A cysteine sits partway along a helix of this target, a cyclic nucleotide-binding domain-containing protein from unclassified Armatimonadota. Leucines and a phenylalanine form a greasy surface beside it, with charged residues around the edge.

Target sequence: MGLLENLRHSYLVEGLTNDEIAAVASVADEMSFAADEDIIREGELATEIYVLLEGKVRVTTSTGEIIARLGPGAVFGELALFQHDDRTATVTADTAAVLARASASSLNALIDSNPGAGVKVLRNLGKTLCQRLRSSNVQLEAVLASL

The starting binder was a 71-residue minibinder: SILYRMLKILLSAFREILKHGGDDDDDAEEFFEETTEAMEEVLENTDDEEDQELLEEFLEETRELFREYRQ

Structure prediction before any mutation:
């Protein structure tokens, strides 16, 4: 069960060819976290995008309130592609977890060098953001996108 | 505001799509339609006057960008 195969289930790569998905995977790292280990800390500069591959994570506010729990397939932090803002919440492994991580700069470089794939990735992100915008809990969806 | 952040992201994504669209208008037009439809739906369903103003501003900006792209 490799990184490439797990990425195929992500909305981020919908409609990409196998070669294009492999290009996305080539700029990503597989990361493992133990339960209760922080993956993202609120206030850190947003520089990476994550896809949850195995396990569960929880999203907490500065007061310690858990506002979401995410399972495999979840993408978060995609705003790093467009903005250089601080993370708006903390993400912590709820169980032992495996994630794909890619730097925003590497993804942006890939998008620039492979415009066919790049436009598809941006369209997929936009479609998801539109769905989040329509959500009855738009506040939560905006936090997840800005992680 | 939270809505402002989401709208800013959508507009930024649209700008990048237009920058990289080249000769393929299908992706840009599809994104434009999906994005404006989403903004219009939220505008129709929100009671918040500031949110309405934000949505109207971003809708106008999105339409202007697409109009310029097609020229």
């Amino acid at each position: 069960m490799g990184l490439l195969e797990n990425l195929r289930h992500s909305y981020l790569v919908e409609g990409l060819t196998n070669d294009e998905i492999a290009a996305v995977a080539s700029v990503a790292d597989e990361m493992s976290f133990a339960a209760d280990e922080d993956i993202i800390r609120e206030g850190e500069l947003a520089t990476e995008i994550y896809v949850l591959l195995e396990g569960k994570v929880r999203v907490t506010t500065s007061t310690g309130e858990i506002i979401a729990r995410l399972g495999p397939g979840a993408v978060f932090g995609e705003l790093a592609l467009f903005q250089h803002d601080d993370r708006t919440a903390t993400v912590t492994a709820d169980t032992a977890a495996v994630l794909a991580r890619a730097s925003a700069s590497s993804l942006n470089a890939l998008i620039d060098s492979n415009p066919g794939a790049g436009v598809k990735v941006l369209r997929n992100l936009g479609k998801t953001l539109c769905q989040r915008l329509r959500s009855s809990n738009v506040q939560l969806e905006a936090v997840l996108a800005s992680l | 505001s939270i809505l402002y952040r989401m709208l800013k992201i959508l507009l930024s994504a649209f700008r990048e799509i237009l920058k990289h669209g080249g000769d393929d208008d299908d992706d840009a037009e599809e994104f434009f339609e999906e994005t404006t439809e989403a903004m219009e739906e939220v505008l129709e369903n929100t009671d918040d006057e500031e949110d309405q103003e934000l949505l109207e501003e971003f809708l106008e900006e999105t339409r202007e960008l697409f109009r310029e792209y097609r020229q």

Two binder helices met this surface. Below, positions up to 42 belong to the binder, and those from 79 upward to the target. All structures and binding changes were computed, and none was checked by measurement. Each trial mutated the best design so far, called the baseline.

## Trial 1: R5E+E30L

R5 grazed target T88 and S146, while E30 formed a salt bridge with R123. With both replaced, predicted binding held steady. L30 rested against R123, perhaps making up for the lost charge pair, and E5 only brushed Q83.

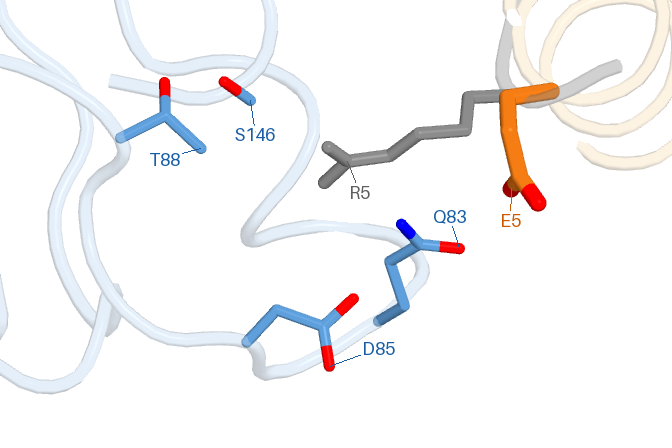
R5E near target Q83, D85, T88 and S146, with the old side chain gray, the new one orange and target residues blue. In every panel, a dashed line is a polar contact in that particular model; the text goes by what most predictions agree on, which may be fewer bonds.

## Trial 2: L10Y+S12Q+F31L

L10 lay against target G126 and L129, S12 against F82, and F31 against R123 and G126. The predicted verdict was a large impairment. Y10 lost G126, L31 traded R123 for K127, and Q12 kept F82. The bulky tyrosine may have fitted poorly, though it was not tested alone.

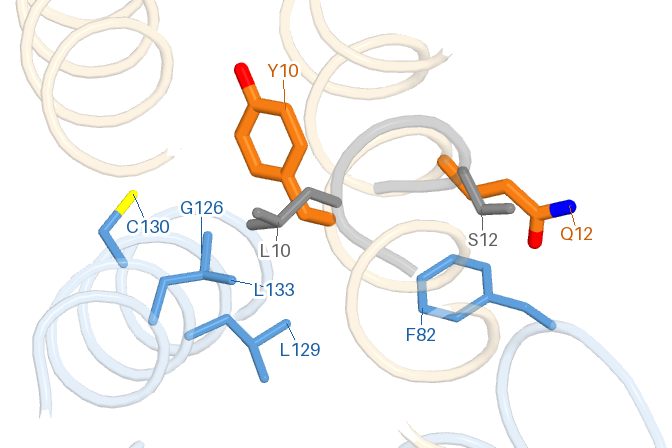
L10Y and S12Q with target F82, G126 and L129.

## Trial 3: E30V+F31H+E37L

E30 and F31 both engaged target R123, while E37 skimmed R134. This variant was flagged as probably looser than the baseline. Neither V30 nor H31 held on to R123, and L37 stayed peripheral. Losing both a charge pair and a hydrophobic contact at that arginine could explain the drop.

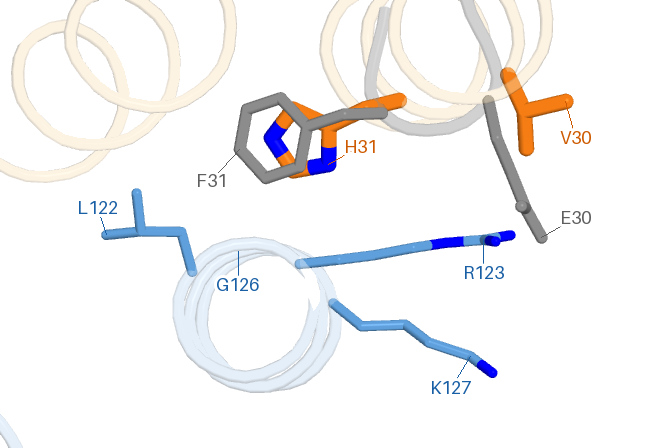
F31H and E30V near target R123 and G126.

## Trial 4: T35I

T35 made only glancing contact with target C130. With isoleucine introduced, the model showed steady binding. I35 did settle against the cysteine, whose side chain suits nonpolar neighbors, but that contact apparently added little by itself.

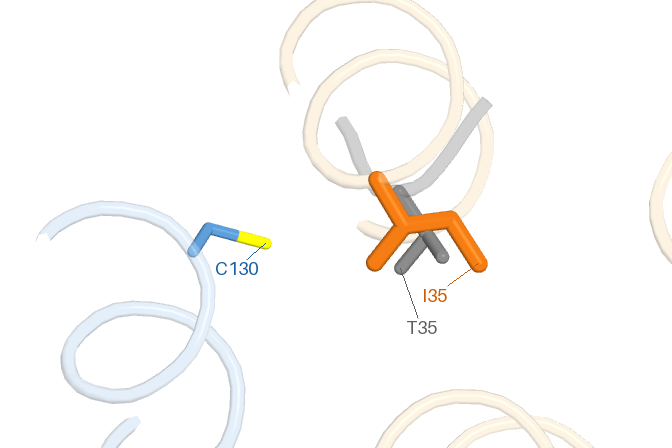
T35I beside target C130.

## Trial 5: M6Q+L10Y+S12W

M6 rested on target R132, L133, V138 and A142, L10 on G126 and L129, and S12 on F82. The computed verdict was impairment. W12 spread across L81, F82 and L122, but Q6 and Y10 made only faint contacts. The tryptophan's extra surface seemingly could not offset the weaker packing along the first helix.

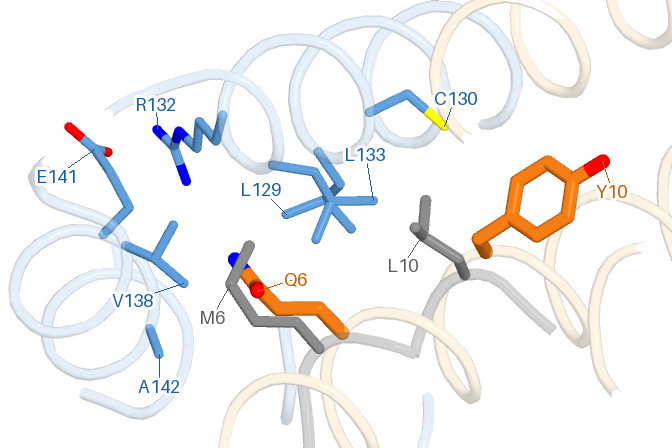
M6Q and L10Y near target C130, R132 and L133.

## Trial 6: E30V+A38N

E30 paired with target R123, and little A38 sat against C130. The prediction flagged the double mutation as looser. N38 gained a hydrogen bond to R134, while V30 touched R123 without a salt bridge. Binder E41 also lost its packing against R134, so the new bond may have come at a neighbor's expense.

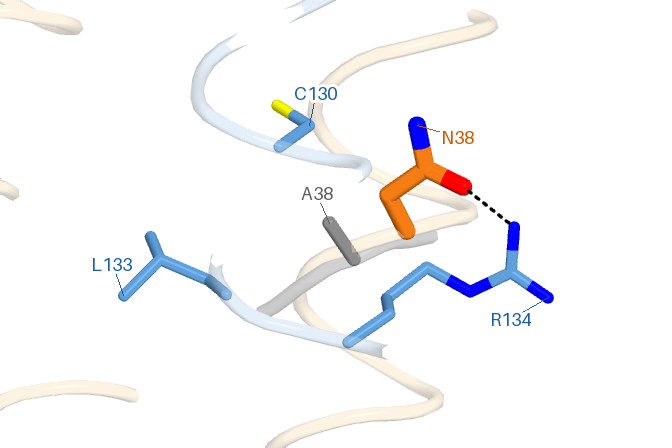
A38N with target C130, L133 and R134.

## Trial 7: R5Q+S12N

R5 lay at the fringe near target T88 and S146, and S12 touched F82. After both swaps, predicted binding stayed level. Q5 found no lasting partner and N12 kept F82, suggesting that both positions tolerated modest polar substitutions.

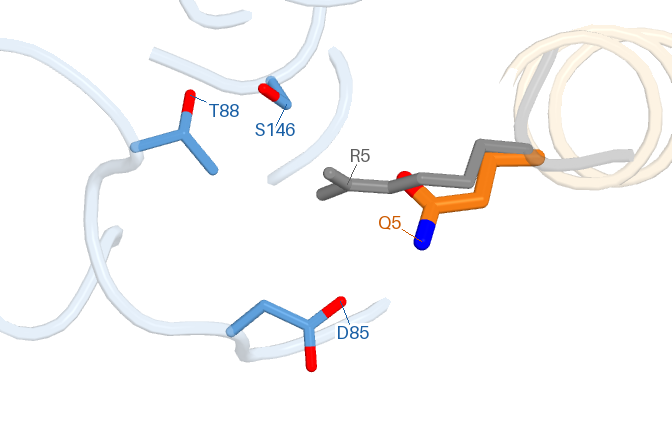
R5Q near target D85, T88 and S146.

## Trial 8: T35E

T35 was just within reach of target C130. With glutamate there, the modelled verdict was impairment. E35 pressed against K127 and C130 but formed no salt bridge. Tucking an unpaired charge into the interface was probably costly, since it must shed water without compensation.

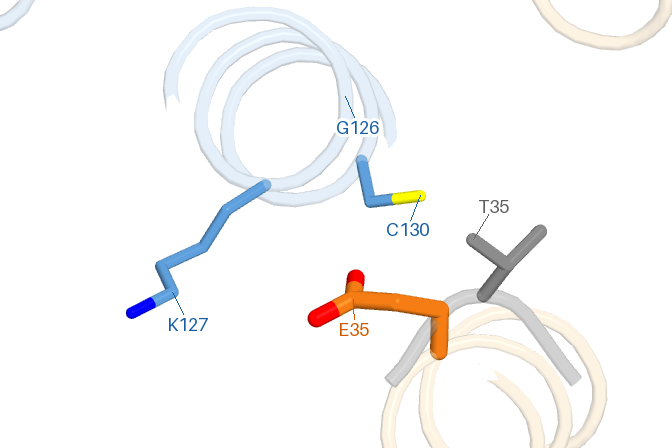
T35E with target G126, K127 and C130.

## Trial 9: L10F

L10 nestled against target G126 and L129. Phenylalanine was flagged as probably far looser than the baseline. F10 touched L129, C130 and L133 but left G126. Having no side chain, glycine leaves a shallow hollow on a helix, which leucine likely fitted better than a rigid ring. Both tyrosine variants had lost that contact too.

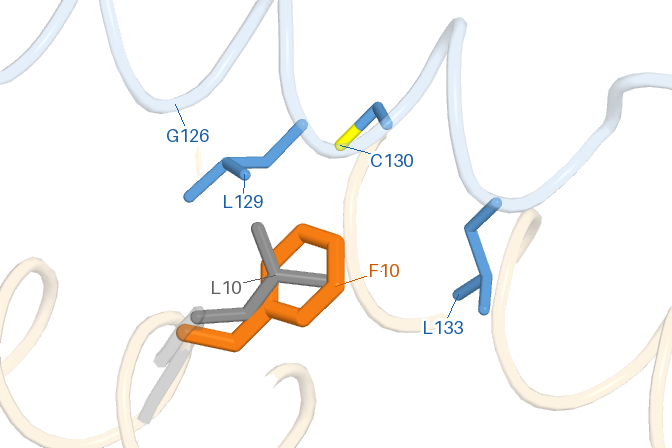
L10F among target G126, L129, C130 and L133.

## Trial 10: E34D+E41K

E34 hovered near target K127, C130 and R134, while E41 leaned on R134 and formed a salt bridge with it. With both mutated, predicted binding was much looser. D34 and E37 picked up salt bridges to R134, but K41 hardly reached it. Putting a positive charge where the arginine's partner had been is a plausible cause, though not an isolated one.

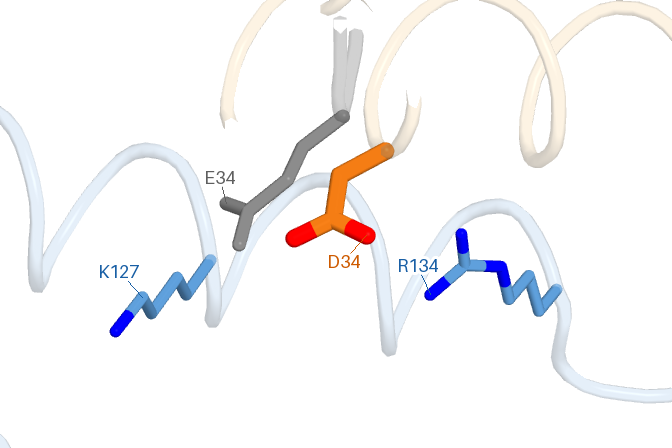
E34D near target K127 and R134.

## Trial 11: M6Q

M6 spanned target R132, L133, V138 and A142. For glutamine alone, the predicted verdict was improvement, and this became the baseline. Q6 kept L133 and hydrogen-bonded to the backbone of R132, perhaps a better match for this partly polar spot. The result also suggested that the loss in trial 5 came from the accompanying mutations.

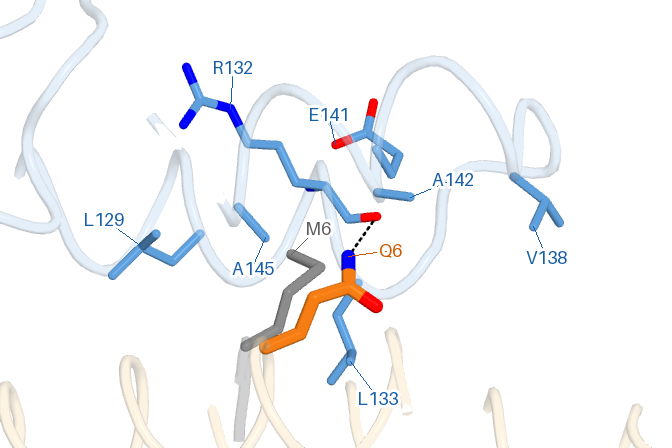
M6Q with target R132, L133, V138 and A142.

## Trial 12: I2T+L10K+E41F

I2 touched target A142, L10 now lay on L129 and C130, and E41 paired with R134. The prediction flagged this variant as far looser. No reliable bound arrangement emerged, so its contacts could not be read. A lysine in the greasy center and the removal of R134's partner were both plausible liabilities.

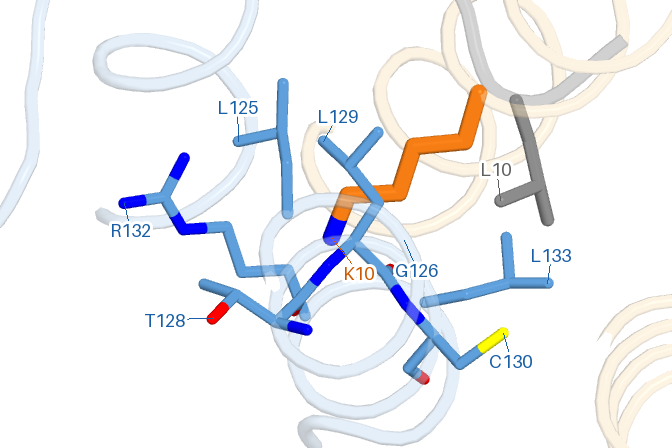
L10K, laid onto the earlier design's pose, near target G126, L129 and C130.

## Trial 13: Q6H+I9L

Q6 engaged target L133 and the R132 backbone, while I9 sat among L79, F82 and L129. With the pair introduced, the model showed looser binding. H6 bonded to the backbone of L129 instead, and L9 kept all three neighbors. Salt bridges on the second helix shifted, but the contacts offered no clear explanation.

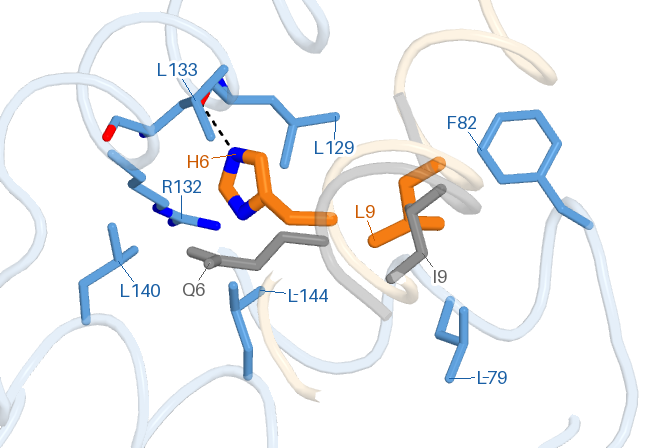
I9L and Q6H with target L79, F82, L129 and R132.

## Trial 14: A13I+E16R

A13 touched only target F82. E16 lay on L122 and, in the starting model, close to the like-charged D112. The computed verdict was improvement, and both mutations joined the baseline.

I13 reached F82, L122, L125 and G126, apparently filling space that alanine had left empty. R16 kept L122, formed a salt bridge with D112 and hydrogen-bonded to N108. Either mutation could have driven the gain, which came even as Q6 lost its backbone bond.

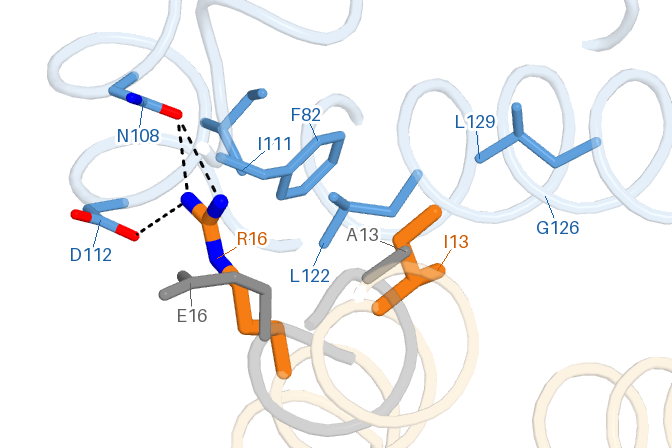
E16R and A13I with target F82, N108, D112 and L122.

## Trial 15: S12Q+E34I+T35I

S12 now only brushed target F82, E34 lay against K127 and C130, and T35 grazed C130. The trio was flagged as probably tighter and became the baseline. Q12 stayed marginal, while I34 and I35 both packed against the cysteine, with I34 also keeping K127. Since T35I alone had changed little earlier, the gain may have come from I34 or from the two isoleucines together.

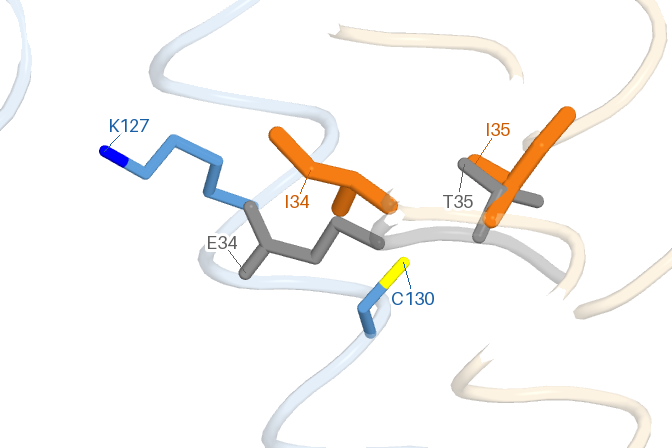
E34I and T35I beside target K127 and C130.

## Trial 16: R16Q+E37R+E41P

R16 engaged target N108, D112 and L122, E37 skimmed R134, and E41 paired with it. With all three replaced, predicted binding fell sharply. Q16 kept only L122, and neither R37 nor P41 held a contact. Two salt bridges had gone, and proline, which lacks the backbone hydrogen that helices rely on, may also have distorted the second helix.

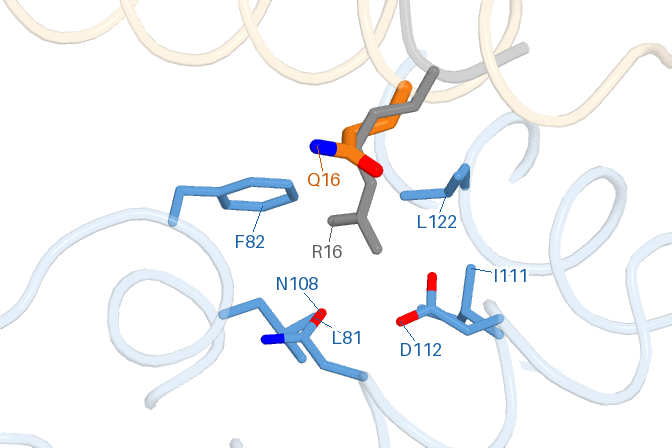
R16Q near target N108, D112 and L122.

## Trial 17: R16L+H20L

R16 and H20 both made polar contacts with target D112, and R16 also reached N108 and L122. The modelled verdict was no change, so the baseline stood. L16 kept L122, while L20 rested on P115 and V119. Hydrophobic packing seemingly stood in for the polar network, suggesting that the D112 salt bridge was optional.

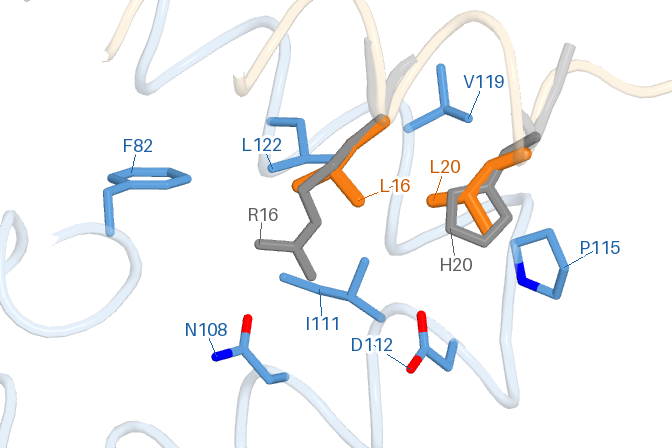
H20L and R16L with target D112, P115, V119 and L122.

## Trial 18: F31L+E37A

F31 covered target R123 and G126, and E37 lay at the edge of R134. The variant was flagged as probably indistinguishable from the baseline and was not kept. L31 retained G126, A37 stayed peripheral, and binder D27 and E30 paired with R123 and K127. The ring appeared dispensable here, which pointed further toward L10Y as the problem in trial 2.

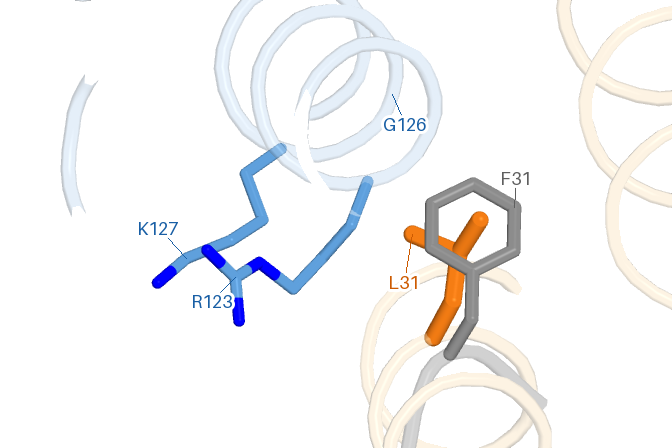
F31L with target R123, G126 and K127.

## Trial 19: I35L+M39L

I35 sat against target C130, and M39 just reached L133. With two leucines introduced, predicted binding held steady, leaving the baseline in place. Each reproduced its predecessor's contact, so exact side-chain shape seemed to matter little at these positions.

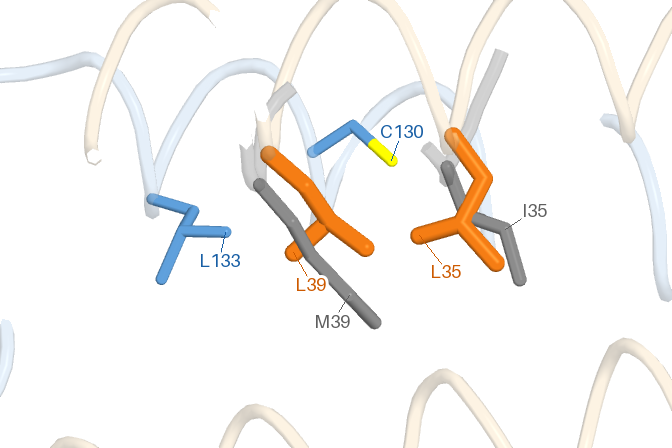
I35L and M39L beside target C130 and L133.

## What the target wants

The best design came from trial 15 and carried M6Q+S12Q+A13I+E16R+E34I+T35I. It had a confidently modelled interface and was predicted to bind far better than the start.

Final sequence: SILYRQLKILLQIFRRILKHGGDDDDDAEEFFEIITEAMEEVLENTDDEEDQELLEEFLEETRELFREYRQ

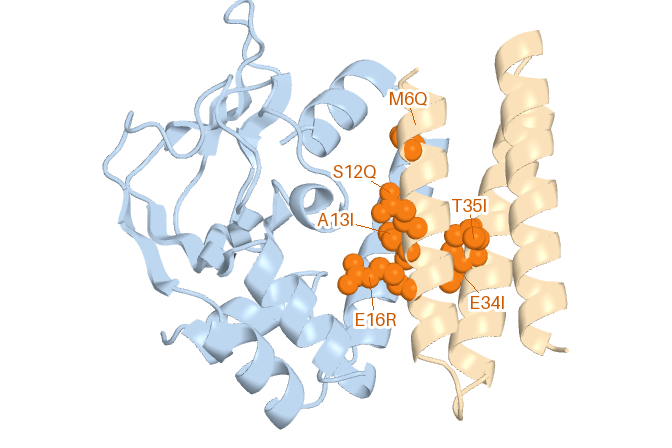
The final complex, with the target pale blue, the binder pale orange and side chains that differ from the start as orange spheres.

The predictions favored an aliphatic core on the first helix, with I9, L10 and I13 covering the target surface formed by L79, F82, L122, L125, G126 and L129. Leucine at position 10 looked especially important, as every variant with a ring or a charge there fared worse. Glutamine was preferred to methionine at position 6, beside L133, although its hydrogen bond did not persist.

On the second helix, the predictions favored nonpolar side chains around target C130, supplied by I34, I35 and A38, and a glutamate at position 41 facing R134. All three variants that replaced E41 fared far worse, though each carried other mutations.

The edges allowed more choice. Positions 16 and 20 could either bond to target D112 as arginine and histidine or pack nearby as two leucines, and positions 5, 12, 31 and 37 each accepted some substitution. The main things the predictions argued against were an aromatic ring at position 10, an unpaired acid at position 35 and, less certainly, giving up the acid at position 41.